The target is a DUF1292 domain-containing protein from Bacillota, possibly a single domain of it.

Target sequence: MENKVTDEEFRKRYYLTEFKLFDGEEHVTFNIVDINTEKKTIIVAVTNRGRISVIAYDLMTDSNGLYFEYGAMDERINVEDFEEGEE

Starting minibinder sequence: NEEERMMMIMAKLFSIIINFVKKNGGIELDFEAGDKTYLEDLVEKFDEAGDEEAKQQLADLKKEFGLSDAQLEFALRNVIYLLLGIDPAVANQ

Predicted starting complex, target first:
Amino acid sequence: MENKVTDEEFRKRYYLTEFKLFDGEEHVTFNIVDINTEKKTIIVAVTNRGRISVIAYDLMTDSNGLYFEYGAMDERINVEDFEEGEE
Amino acid sequence: NEEERMMMIMAKLFSIIINFVKKNGGIELDFEAGDKTYLEDLVEKFDEAGDEEAKQQLADLKKEFGLSDAQLEFALRNVIYLLLGIDPAVANQ
């Protein structure tokens, strides 16, 4: 199907959606704030142990979709795993 | 009216923060127990980055809407809740 979506369509689908990564002790929470596919950046709010960071990550892509890399271990975080805040 | 005015203030403040992040790569806002307000922390981060445009945009927003520091702090707190994906109405309970 279409591989090209507008930033507006991505923002409507993913804005403020959430993904949690368990680091062995507690969850790091990610919330998508903005996506710019043309400039290949994604702005993500990252909550870890009561600290909030808003970070502009490089937006990467491969055959499995859009992602960014988090932390010293370059943990892959897939944009498609982010879900609407049903919980 | 008052609700529309607050929404405009929050939108402008959100834009100032996002523009700063786009220019400077990010911002860390530590809200752990401490003696600084969010506004004080934000201004400190703007100063550390040397981003005079962000500081001027914040000052202009304050002047445009006639905001006290307390009013600006309240607006900033609600913007931070939105960034966390938290409904400000719930967070302000």

All structures and effects on binding are computed rather than measured, and reflect how a structure prediction model judges the interface.

The starting sequence serves as the working design until a mutant improves on it. The first mutant, L29H, alters a binder loop residue whose backbone hydrogen-bonds to that of target I52. The swap is predicted to be strongly deleterious, and the binder can no longer be placed reliably on the target. Histidine could make the same backbone bond, so the likely fault is its polar ring, which may unsettle the loop.

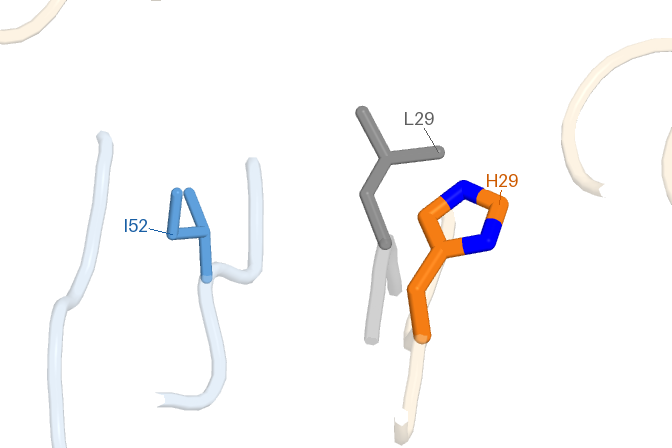
L29H is overlaid on the earlier design's pose near target I52, with the old side chain in gray, the new one in orange and the target in blue. Only one of the repeated predictions is pictured each time, with dashes for its possible hydrogen bonds; some don't hold up in repeat predictions, and the text doesn't count them.

D30E lengthens the next loop residue of the binder, which rests against target R51. The predicted effect is neutral, and the swap is not kept. E30 adds a salt bridge to R51, while binder E28 gains contact with R51 and binder F31 with target T47 and G50. These additions bring no evident benefit, perhaps because ordering flexible side chains offsets what they contribute.

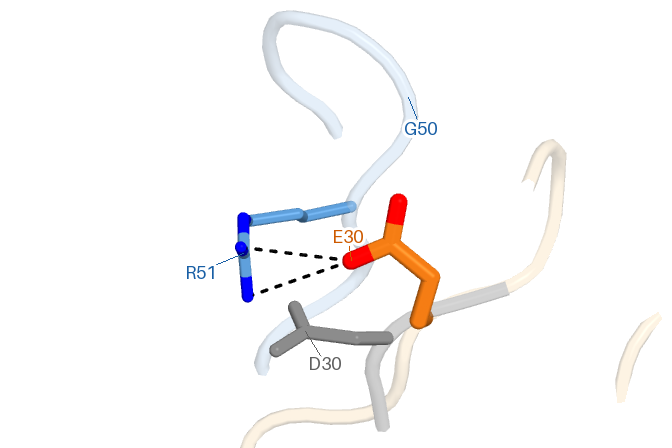
D30E is shown with target G50 and R51.

In the same loop, F31Q replaces an aromatic ring that lies against target G50, R51 and I52. Affinity is expected to stay about the same, and the working design is unchanged. Q31 makes no lasting contact with the target, which suggests that the ring's packing is dispensable.

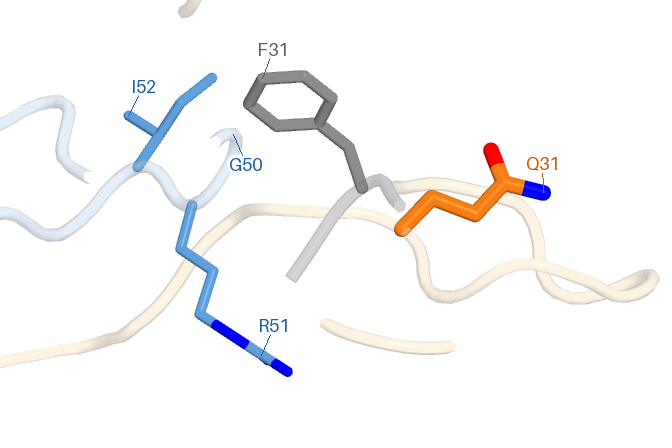
F31Q appears beside target G50, R51 and I52.

I27Y falls in the binder's strand, where I27 pairs with target V54 through a backbone hydrogen bond and also packs against it. This mutant is expected to reduce affinity and is set aside. Its binding mode is uncertain. Tyrosine may be too bulky for a position where the compact, β-branched isoleucine suits both the strand and the neighbouring valine.

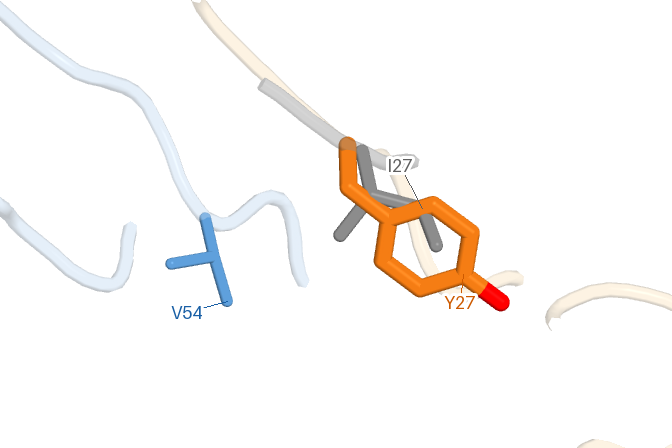
I27Y is drawn next to target V54.

I27M/E28Y changes that same partner of V54 together with binder E28, which only grazes target R51, I52 and S53. The pair is predicted to be deleterious, and no dependable complex emerges. Losing β-branching at position 27 could loosen the strand pairing, although the tyrosine at 28 could equally be responsible.

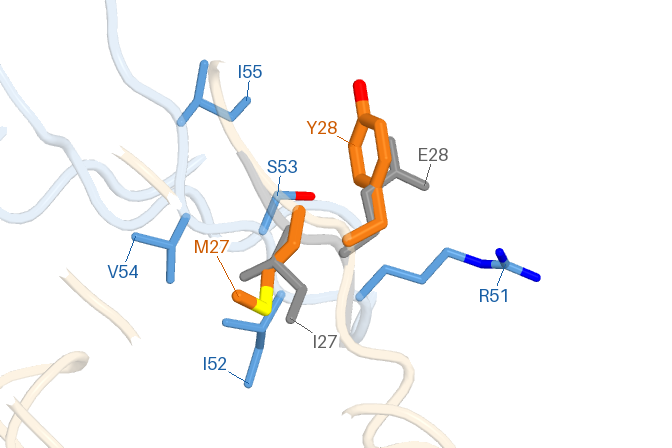
I27M/E28Y is shown along target residues R51 to I55.

On the binder's fourth helix, I80M/L82M replaces two residues in marginal contact with target I52 and L16, respectively. The combination is predicted to be neutral and is not carried forward. M80 settles against I52, whereas M82 has no persistent partner on the target. Either the small changes cancel or these peripheral positions tolerate one hydrophobic side chain in place of another.

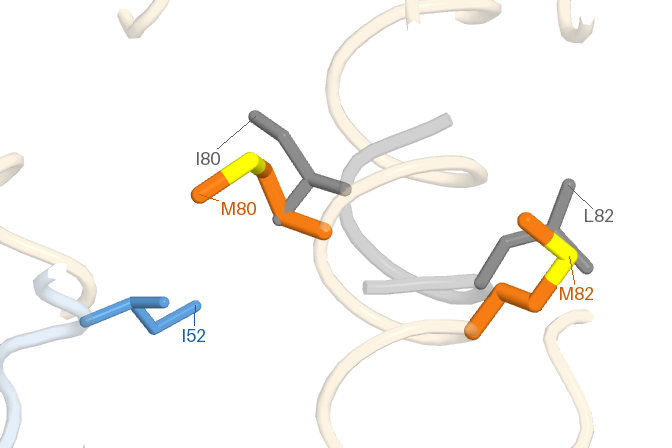
I80M/L82M is shown with target I52.

V21W/G85F introduces two aromatic residues. Binder V21, on the first helix, nestles among target I43, V54, I55 and A56, while the loop residue G85 skims target L16 and N31. A large loss of affinity is expected, and the mutant has no well-defined placement. Tryptophan probably overfills the space around V21, but its effect cannot be separated from that of G85F.

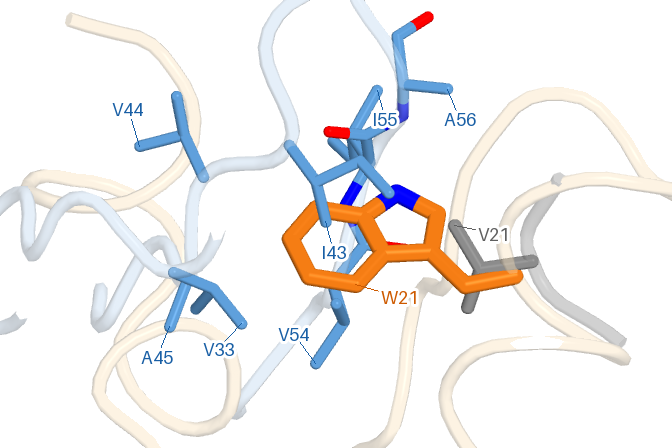
V21W is overlaid on the earlier design's pose, among target residues including I43, V54, I55 and A56.

V21A shortens the side chain that meets target I43 and V54 through A56. It is predicted to be strongly deleterious, leaving the bound arrangement unresolved. Removing two methyl groups likely opens a gap in the hydrophobic packing between the binder's helix and the target's strands. The working design keeps valine.

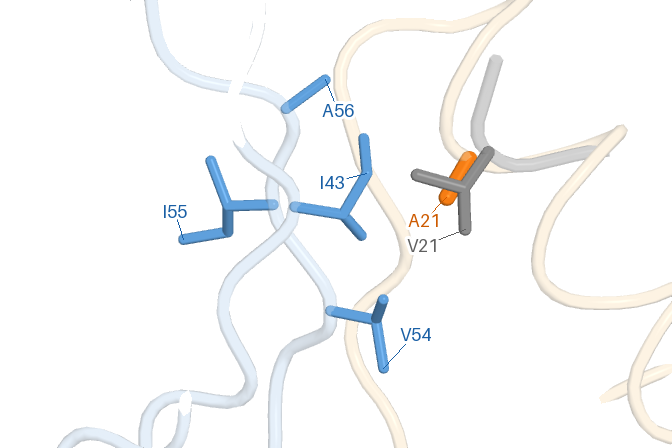
V21A is shown amid target I43, V54, I55 and A56.

In I18N/E28D, the first swap replaces a first-helix residue that covers target V33 and I43, and the second shortens the glutamate lying loosely near target R51 through S53. Affinity is expected to fall, and the binder's position becomes uncertain. A polar amide is a plausible mismatch for two hydrophobic partners, though aspartate, a poor strand former, may also contribute.

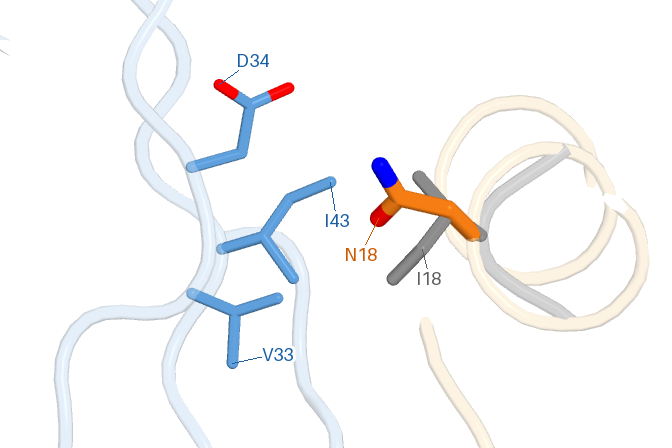
I18N is drawn with target V33, D34 and I43.

K22Q/G26S alters the binder's first helix and its strand. K22 forms a salt bridge with target D34 and leans on target I43, while G26 makes only faint contact with target V54 and I55. The mutant is expected to enhance affinity and becomes the working design. Q22 gives up the salt bridge but stays against I43, S26 packs against I55, and binder L29 gains packing with target I52. Serine may steady the strand better than flexible glycine, but neither swap is tested alone.

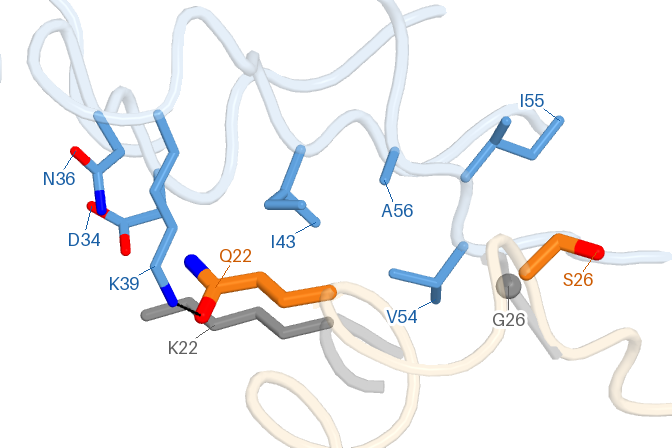
K22Q/G26S is shown with nearby target residues, including D34, I43, V54 and I55.

On this new background, V21Y puts a phenol ring where valine contacts target I43, V54, I55 and A56. The swap is expected to reduce affinity sharply, and the model finds no convincing way to seat the binder. Taken with V21A, this suggests a site with a narrow tolerance for side-chain size.

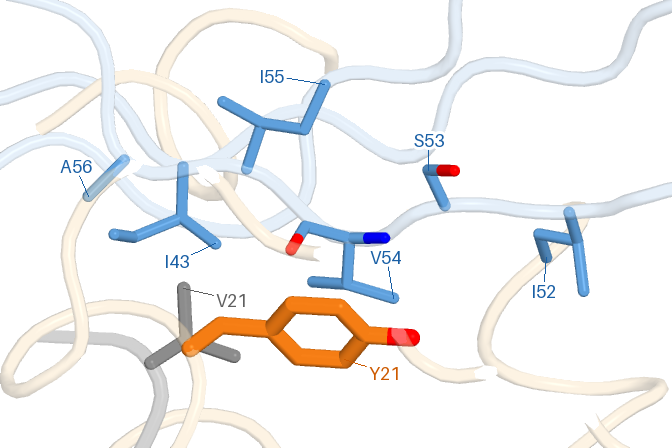
V21Y is overlaid on the earlier design's pose beside target I43 and I52 through A56.

I18S places a small hydroxyl side chain at the binder position that packs against target V33 and I43. The predicted effect is deleterious. S18 only brushes target D34 and I43, and new contacts from binder F31 and E32 to target G50 do not compensate. As a single swap, it supports the inference that position 18 needs hydrophobic bulk.

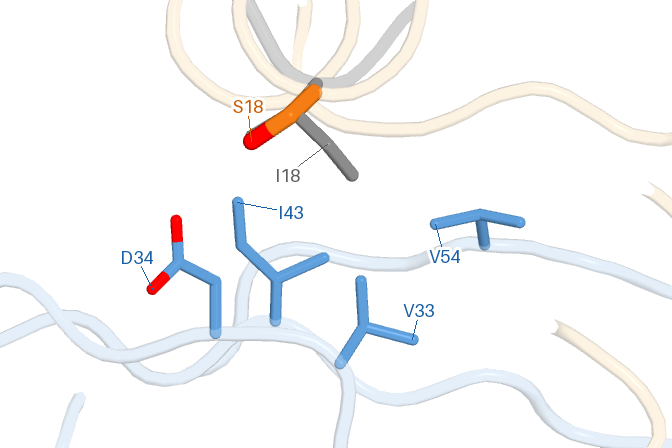
I18S appears with target V33, D34, I43 and V54.

One helical turn away, F14L replaces a binder ring that contacts target Y15 and V33. This swap is predicted to be beneficial and joins K22Q/G26S in the working design. L14 keeps the packing with Y15 but not with V33, and binder Q22 gains a hydrogen bond to target T41. The smaller hydrophobic side chain may let the first helix sit more comfortably on the target.

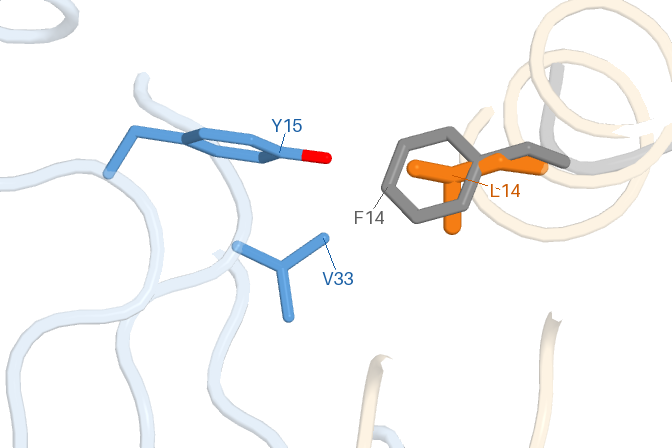
F14L is shown beside target Y15 and V33.

V21L/I86L makes two conservative swaps, one at the valine facing target I43 and V54 through A56, the other at a binder loop residue with no stable target contact. The mutant is predicted to be strongly deleterious and yields no trustworthy complex. Position 21 is the likelier cause, since leucine is longer and branches differently, although a contribution from I86L is not excluded.

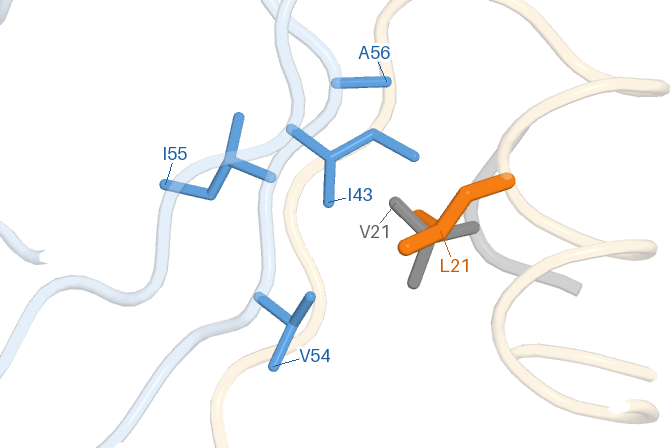
V21L is drawn among target I43, V54, I55 and A56.

G25Y/L83T changes a binder loop glycine, whose backbone bonds to that of target A56, and a fourth-helix leucine, which lies against target V33 and A45. Together they are expected to reduce affinity greatly. Y25 preserves the backbone bond, but T83 loses the leucine's packing and merely skirts target Y15 and L16. Lost hydrophobic contact is one likely cause, and strain from replacing a loop glycine is another.

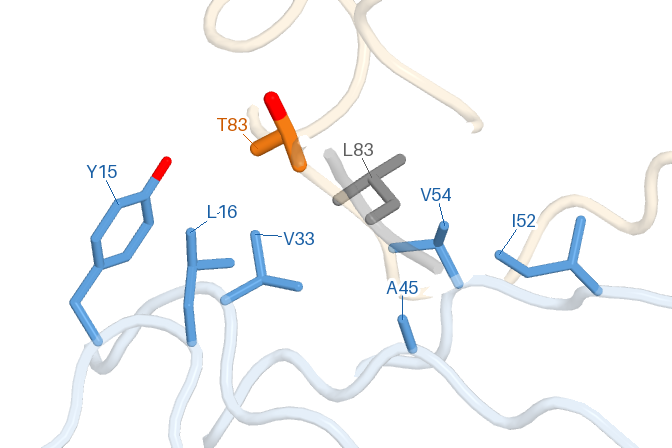
L83T is shown with target residues including Y15, L16, V33 and A45.

I18R/L29V alters binder I18, which now contacts target V33 and D34, and binder L29, the backbone partner of target I52. The pair is predicted to be deleterious. R18 forms a salt bridge with D34 and also packs against target V33 and I43, while V29 keeps its backbone bond and packs against I52. Binder E28 gains contact with target R51, but binder V21 loses I43. Arginine may crowd the valine away from that partner, though the two swaps cannot be disentangled.

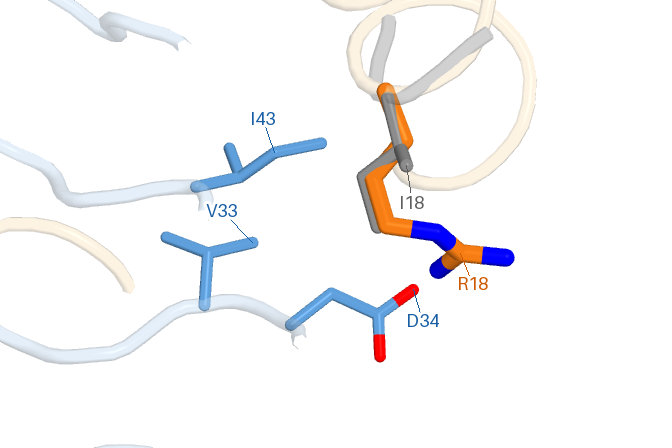
I18R is shown near target V33, D34 and I43.

L83W enlarges the binder side chain that rests on target V33 and A45. Lower affinity is expected, so leucine stays. W83 retains both contacts and extends to target V54, but binder L14 parts from target Y15. The indole ring seems to gain its extra reach at the cost of packing by the first helix.

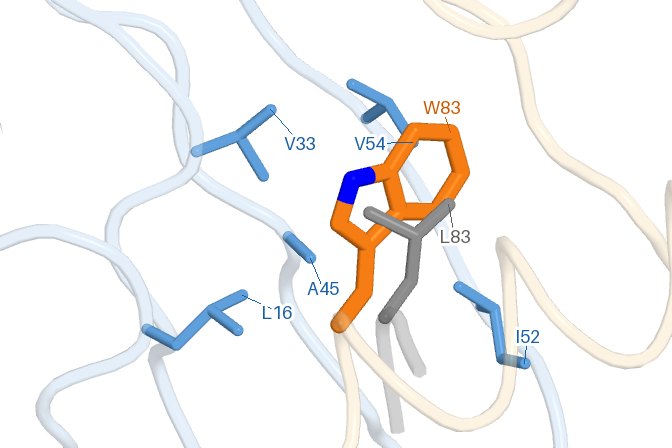
L83W is drawn with target L16, V33, A45, I52 and V54.

I27P places proline at the binder strand position that both hydrogen-bonds to and packs against target V54. The swap is predicted to be highly deleterious. P27 scarcely reaches V54, and the pairing slips: binder L29 now bonds to V54, binder D30 to target S53 and binder F31 to target I52. The links from binder Q22, G25 and S26 to target T41, A56 and I55, respectively, disappear. Proline lacks an amide hydrogen and fits strands poorly, which probably forces this shift in register.

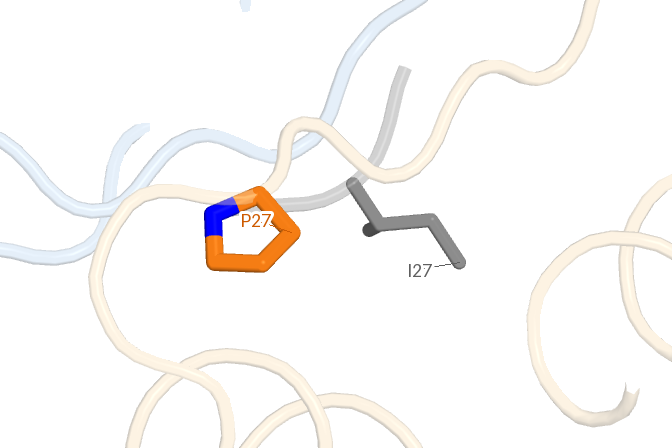
I27P is shown with the earlier binder overlaid on the new pose.

L84Q puts a polar amide on the binder's fourth helix, where leucine touches target T47 and I52. It is expected to enhance affinity and is taken into the working design. Q84 remains against I52 but no longer packs with T47. Glutamine may suit a partly exposed position, but the contacts at this site do not explain the gain.

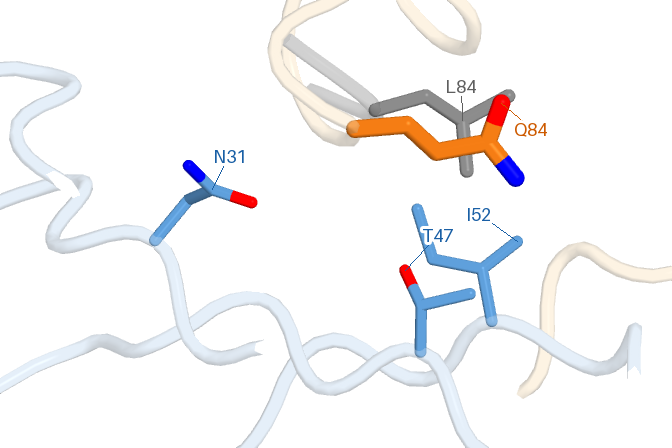
L84Q appears with target N31, T47 and I52.

The best design in the series carries F14L/K22Q/G26S/L84Q. Together these swaps are expected to enhance affinity greatly over the starting sequence, and the interface is modelled with confidence.

Final minibinder sequence: NEEERMMMIMAKLLSIIINFVQKNGSIELDFEAGDKTYLEDLVEKFDEAGDEEAKQQLADLKKEFGLSDAQLEFALRNVIYLLQGIDPAVANQ

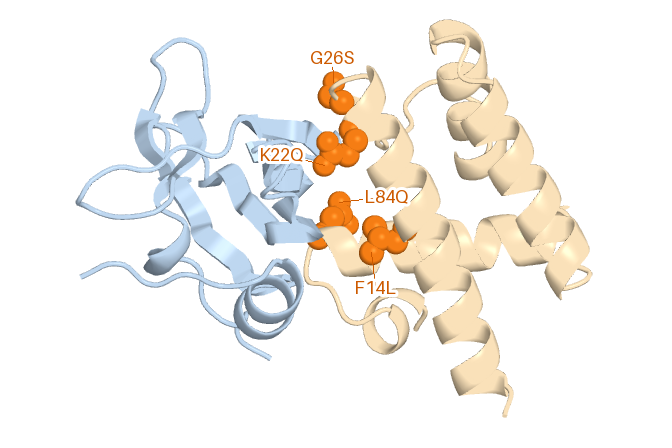
The whole final complex is shown with the target in pale blue, the binder in pale orange and the side chains that differ from the start as orange spheres.

The predictions favor a binder that pairs with the target's I52 to A56 strand and covers the adjacent hydrophobic surface with closely fitted aliphatic side chains. Binder G25, I27 and L29 supply the backbone hydrogen bonds to target A56, V54 and I52. Isoleucine is preferred at 27 over tyrosine and especially proline, and leucine at 29 over histidine. Binder V21, set against target I43 and V54 through A56, appears the least tolerant position, since every mutant that changes it is predicted to be strongly deleterious, whether the replacement is smaller or larger. Around target V33 and Y15, medium-sized hydrophobic residues fare best: isoleucine at binder position 18 and leucine at 14 and 83. Polar residues at 18 and tryptophan at 83 are best avoided.

Around this core, the predictions favor neutral polar side chains on the binder, namely Q22 together with S26, and Q84. Binder positions 30, 31, 80 and 82 accept the swaps tried with little predicted effect. Binder E28 and E32 form salt bridges with target R51 in the final model, but charge pairing seems secondary: mutants that add a bridge through E30 or R18 bring no predicted gain, and the one that gives up the K22 bridge is predicted to be beneficial. Extra charge or bulk is therefore less promising than preserving the strand register and the fit of binder V21.